Q: What surface does the binder cover on this target, an ELM2 domain-containing protein from Alkaliphilus?

Target: MMELQLAKNKLVADNYTCVVVSKGVVCYTSVEKGIKPLMLPLMQDKNIFSNMVLADKIIGKAAALLVIYSGITKVYADTMSSEAKKIFEKNNVHYEYQVEVPYILNRDKTSICPIEKLVEKIDSPDDAYNEIKEFLIK

Starting 71-residue minibinder: NLNLTNKEVIRLAMAKRQFAASFGPKERAAFLRRMRRQLRPLLEAAAKRAGGKNSKKFEDVFEVIFRDEDY

Here is the predicted structure of the unmutated complex.
């Protein structure tokens, strides 16, 4: 997929953490880690990423549910969690990755990411978005 | 005086957060506090000009932009 390869190449070449491509054009980038690169645009406009392609350094279950919520159709990740793969397979999202891991750890720490724990028992994309939003607002 | 809309203030706030991403934690926290202080009056003025329309949505995202947590 040319758009997915473009997103992956941009992510790596310019050391971004998050790249979104639409119709062959890079339309969004971030260098921030975590869930905020996806959440902040989605809080402004649910449709901002609809039918677009994502490359991200790390995709866990929370990011996977937000991908479904947002209407992103193809993803690449350097690191993808096993739960994220299950979400994408269930929802027919095309995915690629370099490394699969069982858990996403908190950034530079030894515990499970708080956002991953927050969505551990959530399967609805809408519920995940709302729970993450409420957590971030607090 | 600039007459920025809610969307324009949020776009500016996101740009400031993105700019701070490469700062060390102490410098980032200080910069984000300063930017929040400078931009919040602009958001409030934009909300007033819009008659309060969508003000909670924009206030919520504004506060999340300036939170120092790295989630």
């Amino acid at each position: 997929m040319m758009e997915l390869q473009l997103a992956k190449n941009k992510l790596v070449a310019d050391n971004y953490t998050c790249v979104v491509v639409s119709k062959g054009v890079v339309c969004y980038t971030s260098v921030e880690k975590g869930i905020k690169p996806l959440m902040l645009p989605l809080m402004q406009d649910k449709n901002i990423f609809s039918n677009m392609v994502l490359a991200d350094k790390i995709i866990g279950k929370a990011a996977a549910l937000l991908v479904i919520y947002s209407g992103i159709t193809k993803v690449y990740a350097d690191t993808m969690s096993s739960e994220a793969k299950k979400i994408f397979e269930k929802n027919n999202v095309h995915y690629e990755y370099q490394v699969e891991v069982p858990y996403i750890l908190n950034r530079d720490k030894t515990s499970i990411c708080p956002i991953e724990k927050l969505v551990e028992k959530i399967d609805s994309p809408d519920d995940a978005y709302n729970e993450i939003k409420e957590f971030l607002i607090k | 005086n600039l007459n920025l809309t809610n969307k324009e203030v949020i776009r500016l706030a996101m740009a400031k957060r993105q700019f701070a991403a490469s700062f060390g934690p102490k410098e980032r926290a200080a910069f984000l506090r300063r930017m929040r202080r400078q931009l919040r009056p602009l958001l409030e003025a934009a909300a007033k000009r819009a008659g309060g329309k969508n003000s909670k949505k924009f206030e919520d995202v504004f506060e999340v932009i300036f939170r120092d947590e790295d989630y």

A: It covers a helical patch including target Leu40, Met43 and Gln44, the loop before it, and the chain's end around Leu136 and Ile137. All structures and outcomes here are computed, with no experimental confirmation.

Q: Briefly, what do the binder mutations isoleucine 65 to alanine, glutamate 69 to arginine and tyrosine 71 to proline together do to binding?

A: They greatly impair predicted binding, leaving no reliable pose. In the starting design, Ile65 rests on target Leu40, Glu69's backbone bonds to target Lys36, and Tyr71 lies against target Pro114, Ile115, Phe135 and Leu136. Any of the three could be responsible.

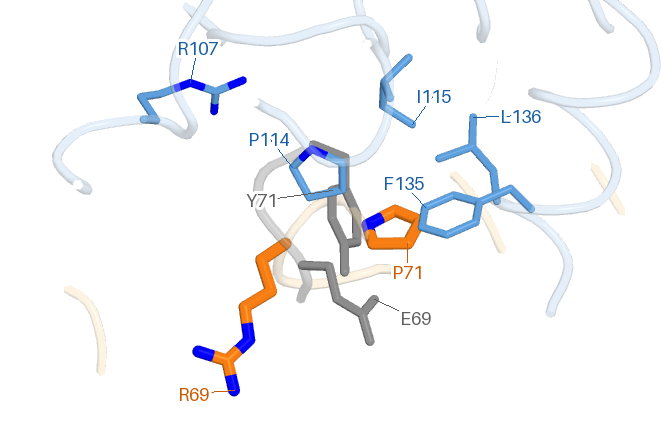
Tyrosine 71 to proline and glutamate 69 to arginine, overlaid on the earlier pose near Arg107, Pro114 and Phe135, with old side chains gray, new ones orange and target residues blue. Throughout, dashed lines are the polar contacts of just the one model drawn; the text counts only contacts that most of the models share.

Q: Does aspartate 60 to isoleucine make the binder stick better?

A: No, predicted binding is far worse, with no dependable placement. Asp60, in helix 3, touches target Ile137. A hydrophobic replacement might seem suitable, so that contact doesn't explain the loss.

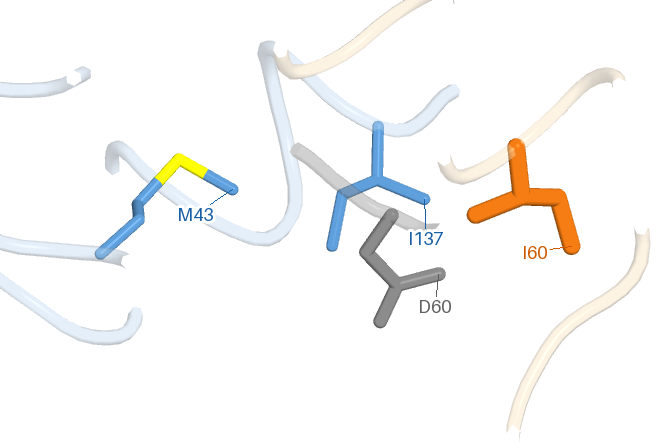
Aspartate 60 to isoleucine, overlaid on the earlier pose near target Met43 and Ile137.

Q: Is arginine 67 to asparagine likely to gain or lose affinity?

A: Likely to lose a great deal, and the pose becomes uncertain. From the binder's tail loop, Arg67 hydrogen-bonds to the backbone of target Leu136, Ile137 and Lys138. Asparagine, short and neutral, probably cannot replace it.

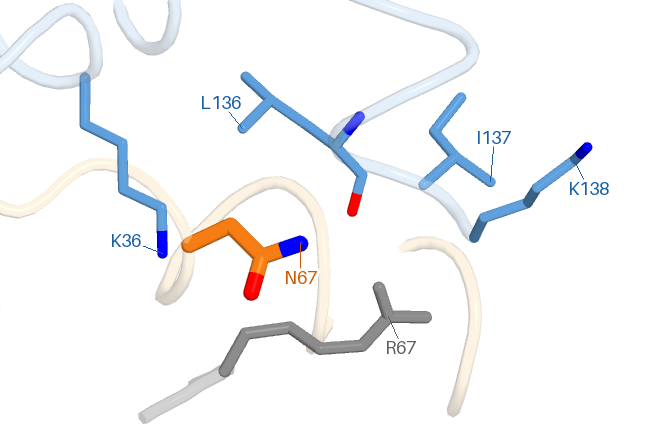
Arginine 67 to asparagine, overlaid on the earlier pose near target Leu136, Ile137 and Lys138.

Q: Following serine 55 to alanine, how does the binder compare?

A: It is predicted to bind better and becomes the running best. Neither residue keeps steady contact with the target, but binder Lys57 now leans on target Gln44. Alanine favors helices and may steady helix 3.

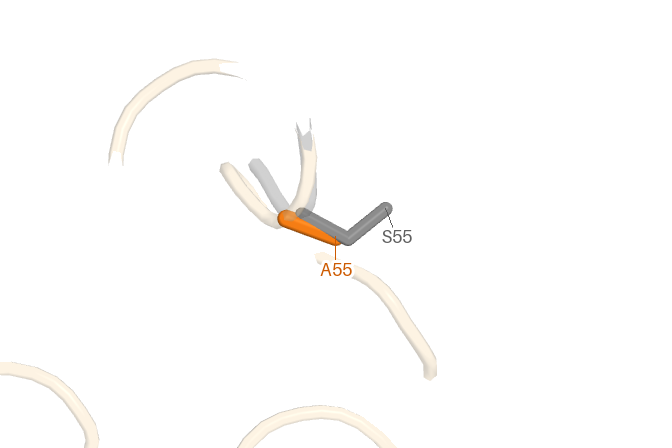
Serine 55 to alanine, with no target residue close enough to draw.

Q: Is valine 61 to tryptophan an improvement on the running best?

A: No, a large predicted step backward, without a trustworthy pose. Val61, in helix 3, fits against target Met43 and Gln44, where an indole ring is probably too bulky.

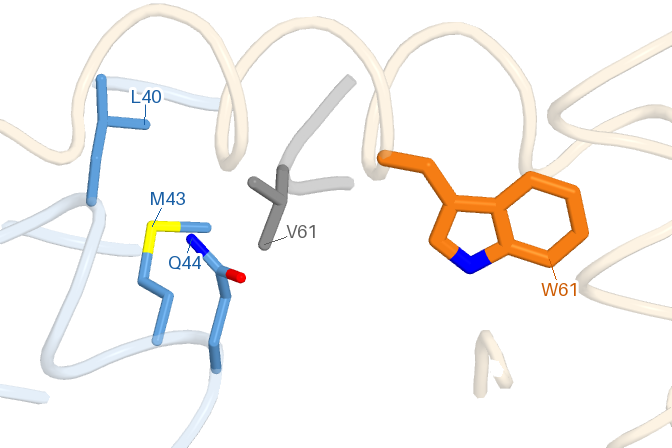
Valine 61 to tryptophan, overlaid on the earlier pose near target Leu40, Met43 and Gln44.

Q: Is complex formation favored by arginine 28 to glycine, arginine 67 to lysine and tyrosine 71 to phenylalanine?

A: Strongly disfavored in the prediction, which settles on no pose. Arg28, in helix 2, only grazes target Glu32, but glycine may loosen that helix. Shortening Arg67 and removing Tyr71's hydroxyl also alter the tail's contacts, so the cause is unresolved.

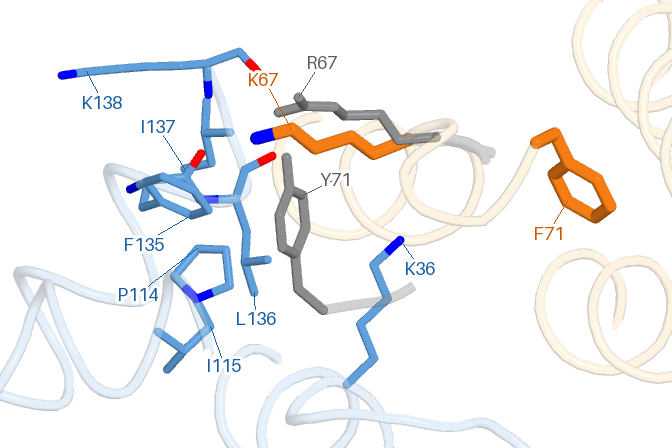
Tyrosine 71 to phenylalanine and arginine 67 to lysine, overlaid on the earlier pose near target Pro114, Phe135 and Ile137.

Q: What about isoleucine 10 to proline, lysine 57 to glutamate and valine 64 to isoleucine?

A: They severely impair predicted binding, and no clear pose emerges. Proline could disrupt helix 1, glutamate cannot donate Lys57's hydrogen bond to target Gln44's backbone, and isoleucine may crowd Val64's place among target Lys36, Leu40, Leu136 and Ile137.

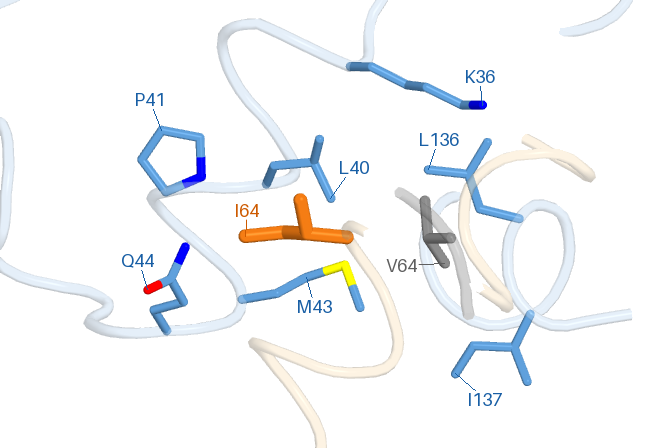
Valine 64 to isoleucine, overlaid on the earlier pose near target Lys36, Leu40, Leu136 and Ile137.

Q: Does isoleucine 10 to glutamate help the binder stick?

A: No, predicted binding is much worse and the placement unreliable. Ile10 merely brushes target Gln44, too little to explain this. Its hydrophobic side chain may support the binder's own fold.

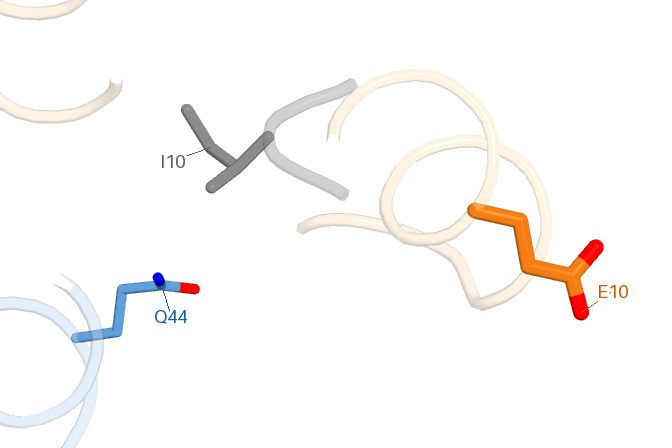
Isoleucine 10 to glutamate, overlaid on the earlier pose near target Gln44.

Q: Would tyrosine 71 to lysine gain or lose affinity?

A: It is expected to lose heavily. Lysine keeps only target Phe135 from the tyrosine's hydrophobic patch and drops the backbone pairing with target Ile35. The pose shifts, and binder Arg67 and Glu69 lose hydrogen bonds, suggesting that the tyrosine anchors the tail.

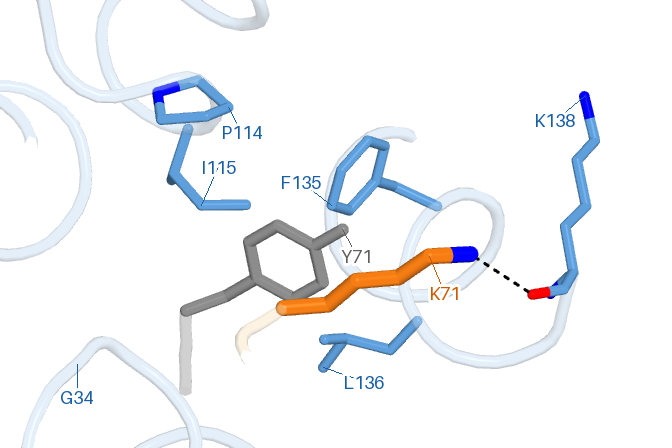
Tyrosine 71 to lysine near target Pro114, Ile115, Phe135 and Leu136.

Q: How does the binder compare after methionine 14 to phenylalanine, arginine 17 to isoleucine and arginine 67 to tyrosine?

A: Its predicted binding is far worse. Phe14 settles on target Leu40, but Ile17 forfeits the salt bridge to target Glu32. Tyr67 trades hydrogen bonds to the target's backbone for packing on Phe135 and Leu136. The pose moves, and the added packing apparently cannot compensate.

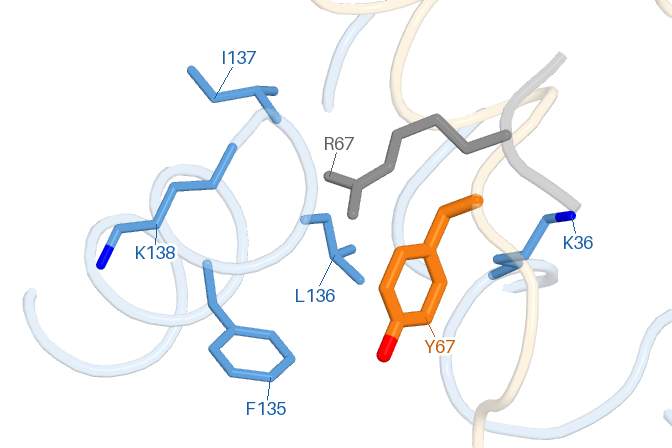
Arginine 67 to tyrosine near target Lys36, Phe135 and Leu136.

Q: Is aspartate 70 to proline an improvement?

A: No, a predicted step backward. Asp70 forms a salt bridge with target Arg107, whereas proline only skims that residue and Lys33. Binder Glu69 also loses its backbone bond to target Lys36. These losses seemingly outweigh removing a negative charge near target Glu32.

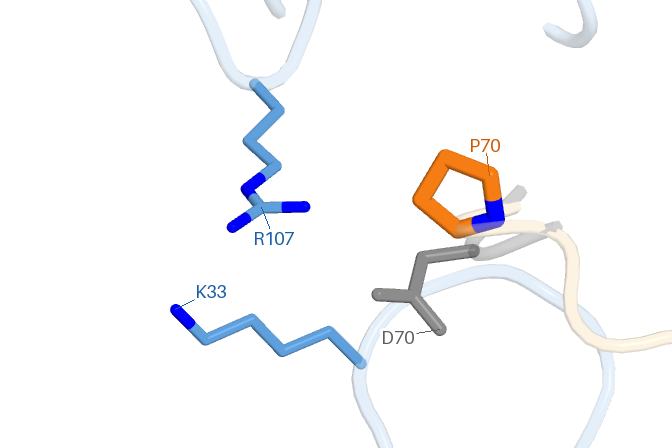
Aspartate 70 to proline near target Lys33 and Arg107.

Q: Do glutamine 18 to glutamate, arginine 67 to phenylalanine and tyrosine 71 to tryptophan favor the complex?

A: They strongly disfavor it in the prediction, leaving the pose undetermined. Gln18, in helix 1, touches target Val31. Phenylalanine cannot make Arg67's side-chain hydrogen bonds, and tryptophan may overfill Tyr71's site, but no mutation is isolated.

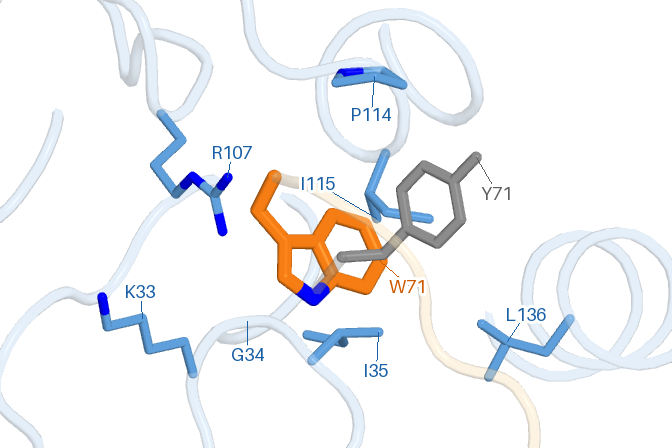
Tyrosine 71 to tryptophan, overlaid on the earlier pose near target Pro114, Ile115 and Leu136.

Q: Briefly, glutamate 69 to aspartate and binding?

A: It improves predicted binding and is carried forward. The shorter acid replaces a backbone hydrogen bond to target Lys36 with a salt bridge, probably by positioning its charge better. Binder Tyr71 gains a backbone pairing with Lys36, while Arg67 loses its bond to that residue.

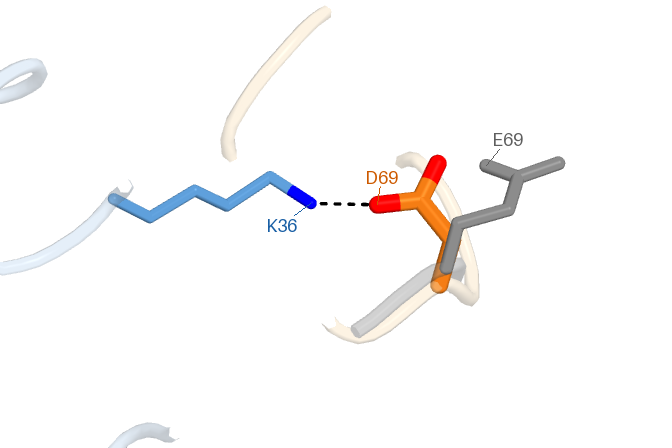
Glutamate 69 to aspartate near target Lys36.

Q: Do arginine 11 to alanine, glutamine 18 to glutamate and arginine 67 to lysine make it stick better?

A: Yes, predicted binding improves, and all three are kept. Position 11 has no steady target contact either way. Glu18 hydrogen-bonds to target Ser30 and Val31's backbone, despite nearby Glu32. Lys67 packs less than arginine but keeps the bonds to the target's terminal backbone. Glu18 and Lys67 each appeared in a losing mutant, so context matters and the credit cannot be divided.

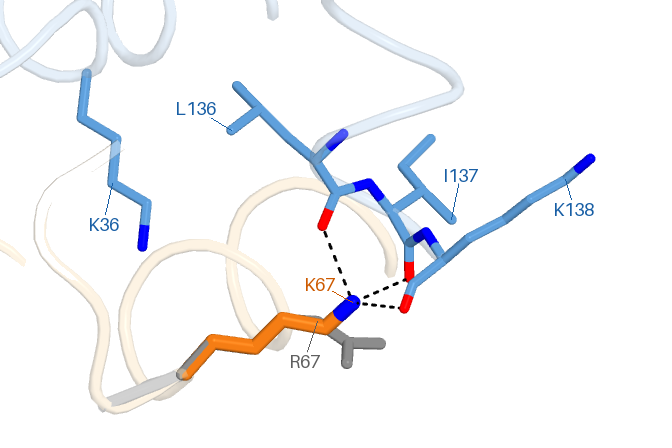
Arginine 67 to lysine near target Leu136, Ile137 and Lys138.

Q: Is affinity likely to rise or fall with valine 64 to glutamate, isoleucine 65 to tyrosine and aspartate 70 to asparagine?

A: Likely to fall sharply, with no credible pose. Glu64 would put a charge among target Leu40, Leu136 and Ile137, Tyr65 may crowd Leu40, and Asn70 cannot form the salt bridge with target Arg107. Each could contribute.

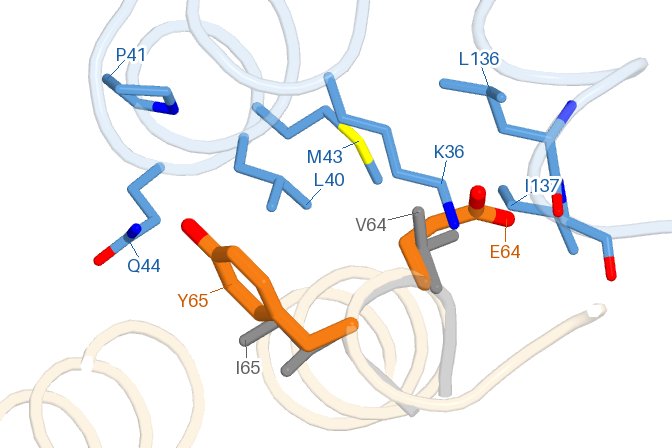
Valine 64 to glutamate and isoleucine 65 to tyrosine, overlaid on the earlier pose near target Leu40, Leu136 and Ile137.

Q: Following glutamate 18 to phenylalanine, how does the binder compare?

A: Predicted binding is far worse. The ring rests on target Val31 but gives up both hydrogen bonds, and binder Ile10, Met14 and Lys67 each lose a contact. This spot appears to prefer a polar partner.

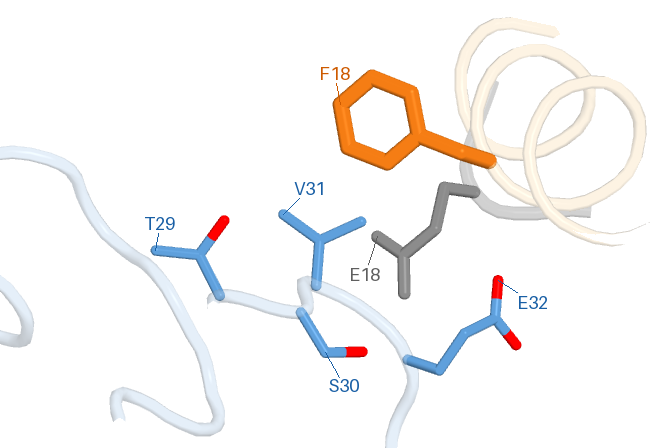
Glutamate 18 to phenylalanine near target Ser30, Val31 and Glu32.

Q: Which design is best overall?

A: The one carrying Ala11, Glu18, Ala55, Lys67 and Asp69. Its predicted binding is far better than the start's, and its interface is modelled with confidence.

Final sequence: NLNLTNKEVIALAMAKREFAASFGPKERAAFLRRMRRQLRPLLEAAAKRAGGKNAKKFEDVFEVIFKDDDY

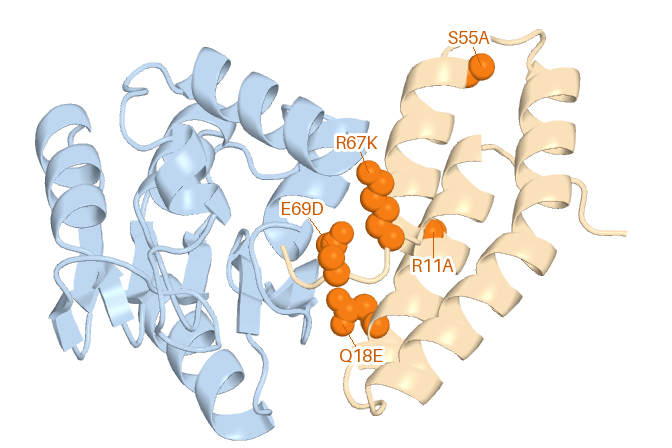
The final complex, with the target pale blue, the binder pale orange and changed side chains as orange spheres.

Q: What does this target want from a binder?

A: The predictions favor compact hydrophobic residues at binder positions 61, 64 and 65, against the target's helical patch, and tyrosine at 71, against Pro114 and Phe135. Around these they favor a long, positive hydrogen-bond donor at 67 for the target's terminal backbone, aspartates at 69 and 70 for target Lys36 and Arg107, and glutamate at 18 for target Ser30. Arg17 and Arg28 pair with target Glu32, though neither is tested alone. Ile10, Ala55 and Asp60 are also preferred, for less clear reasons.

The predictions argue against bulky rings at 18 or 61, asparagine at 67, proline at 70, lysine at 71, and trading hydrogen bonds or salt bridges for hydrophobic contact.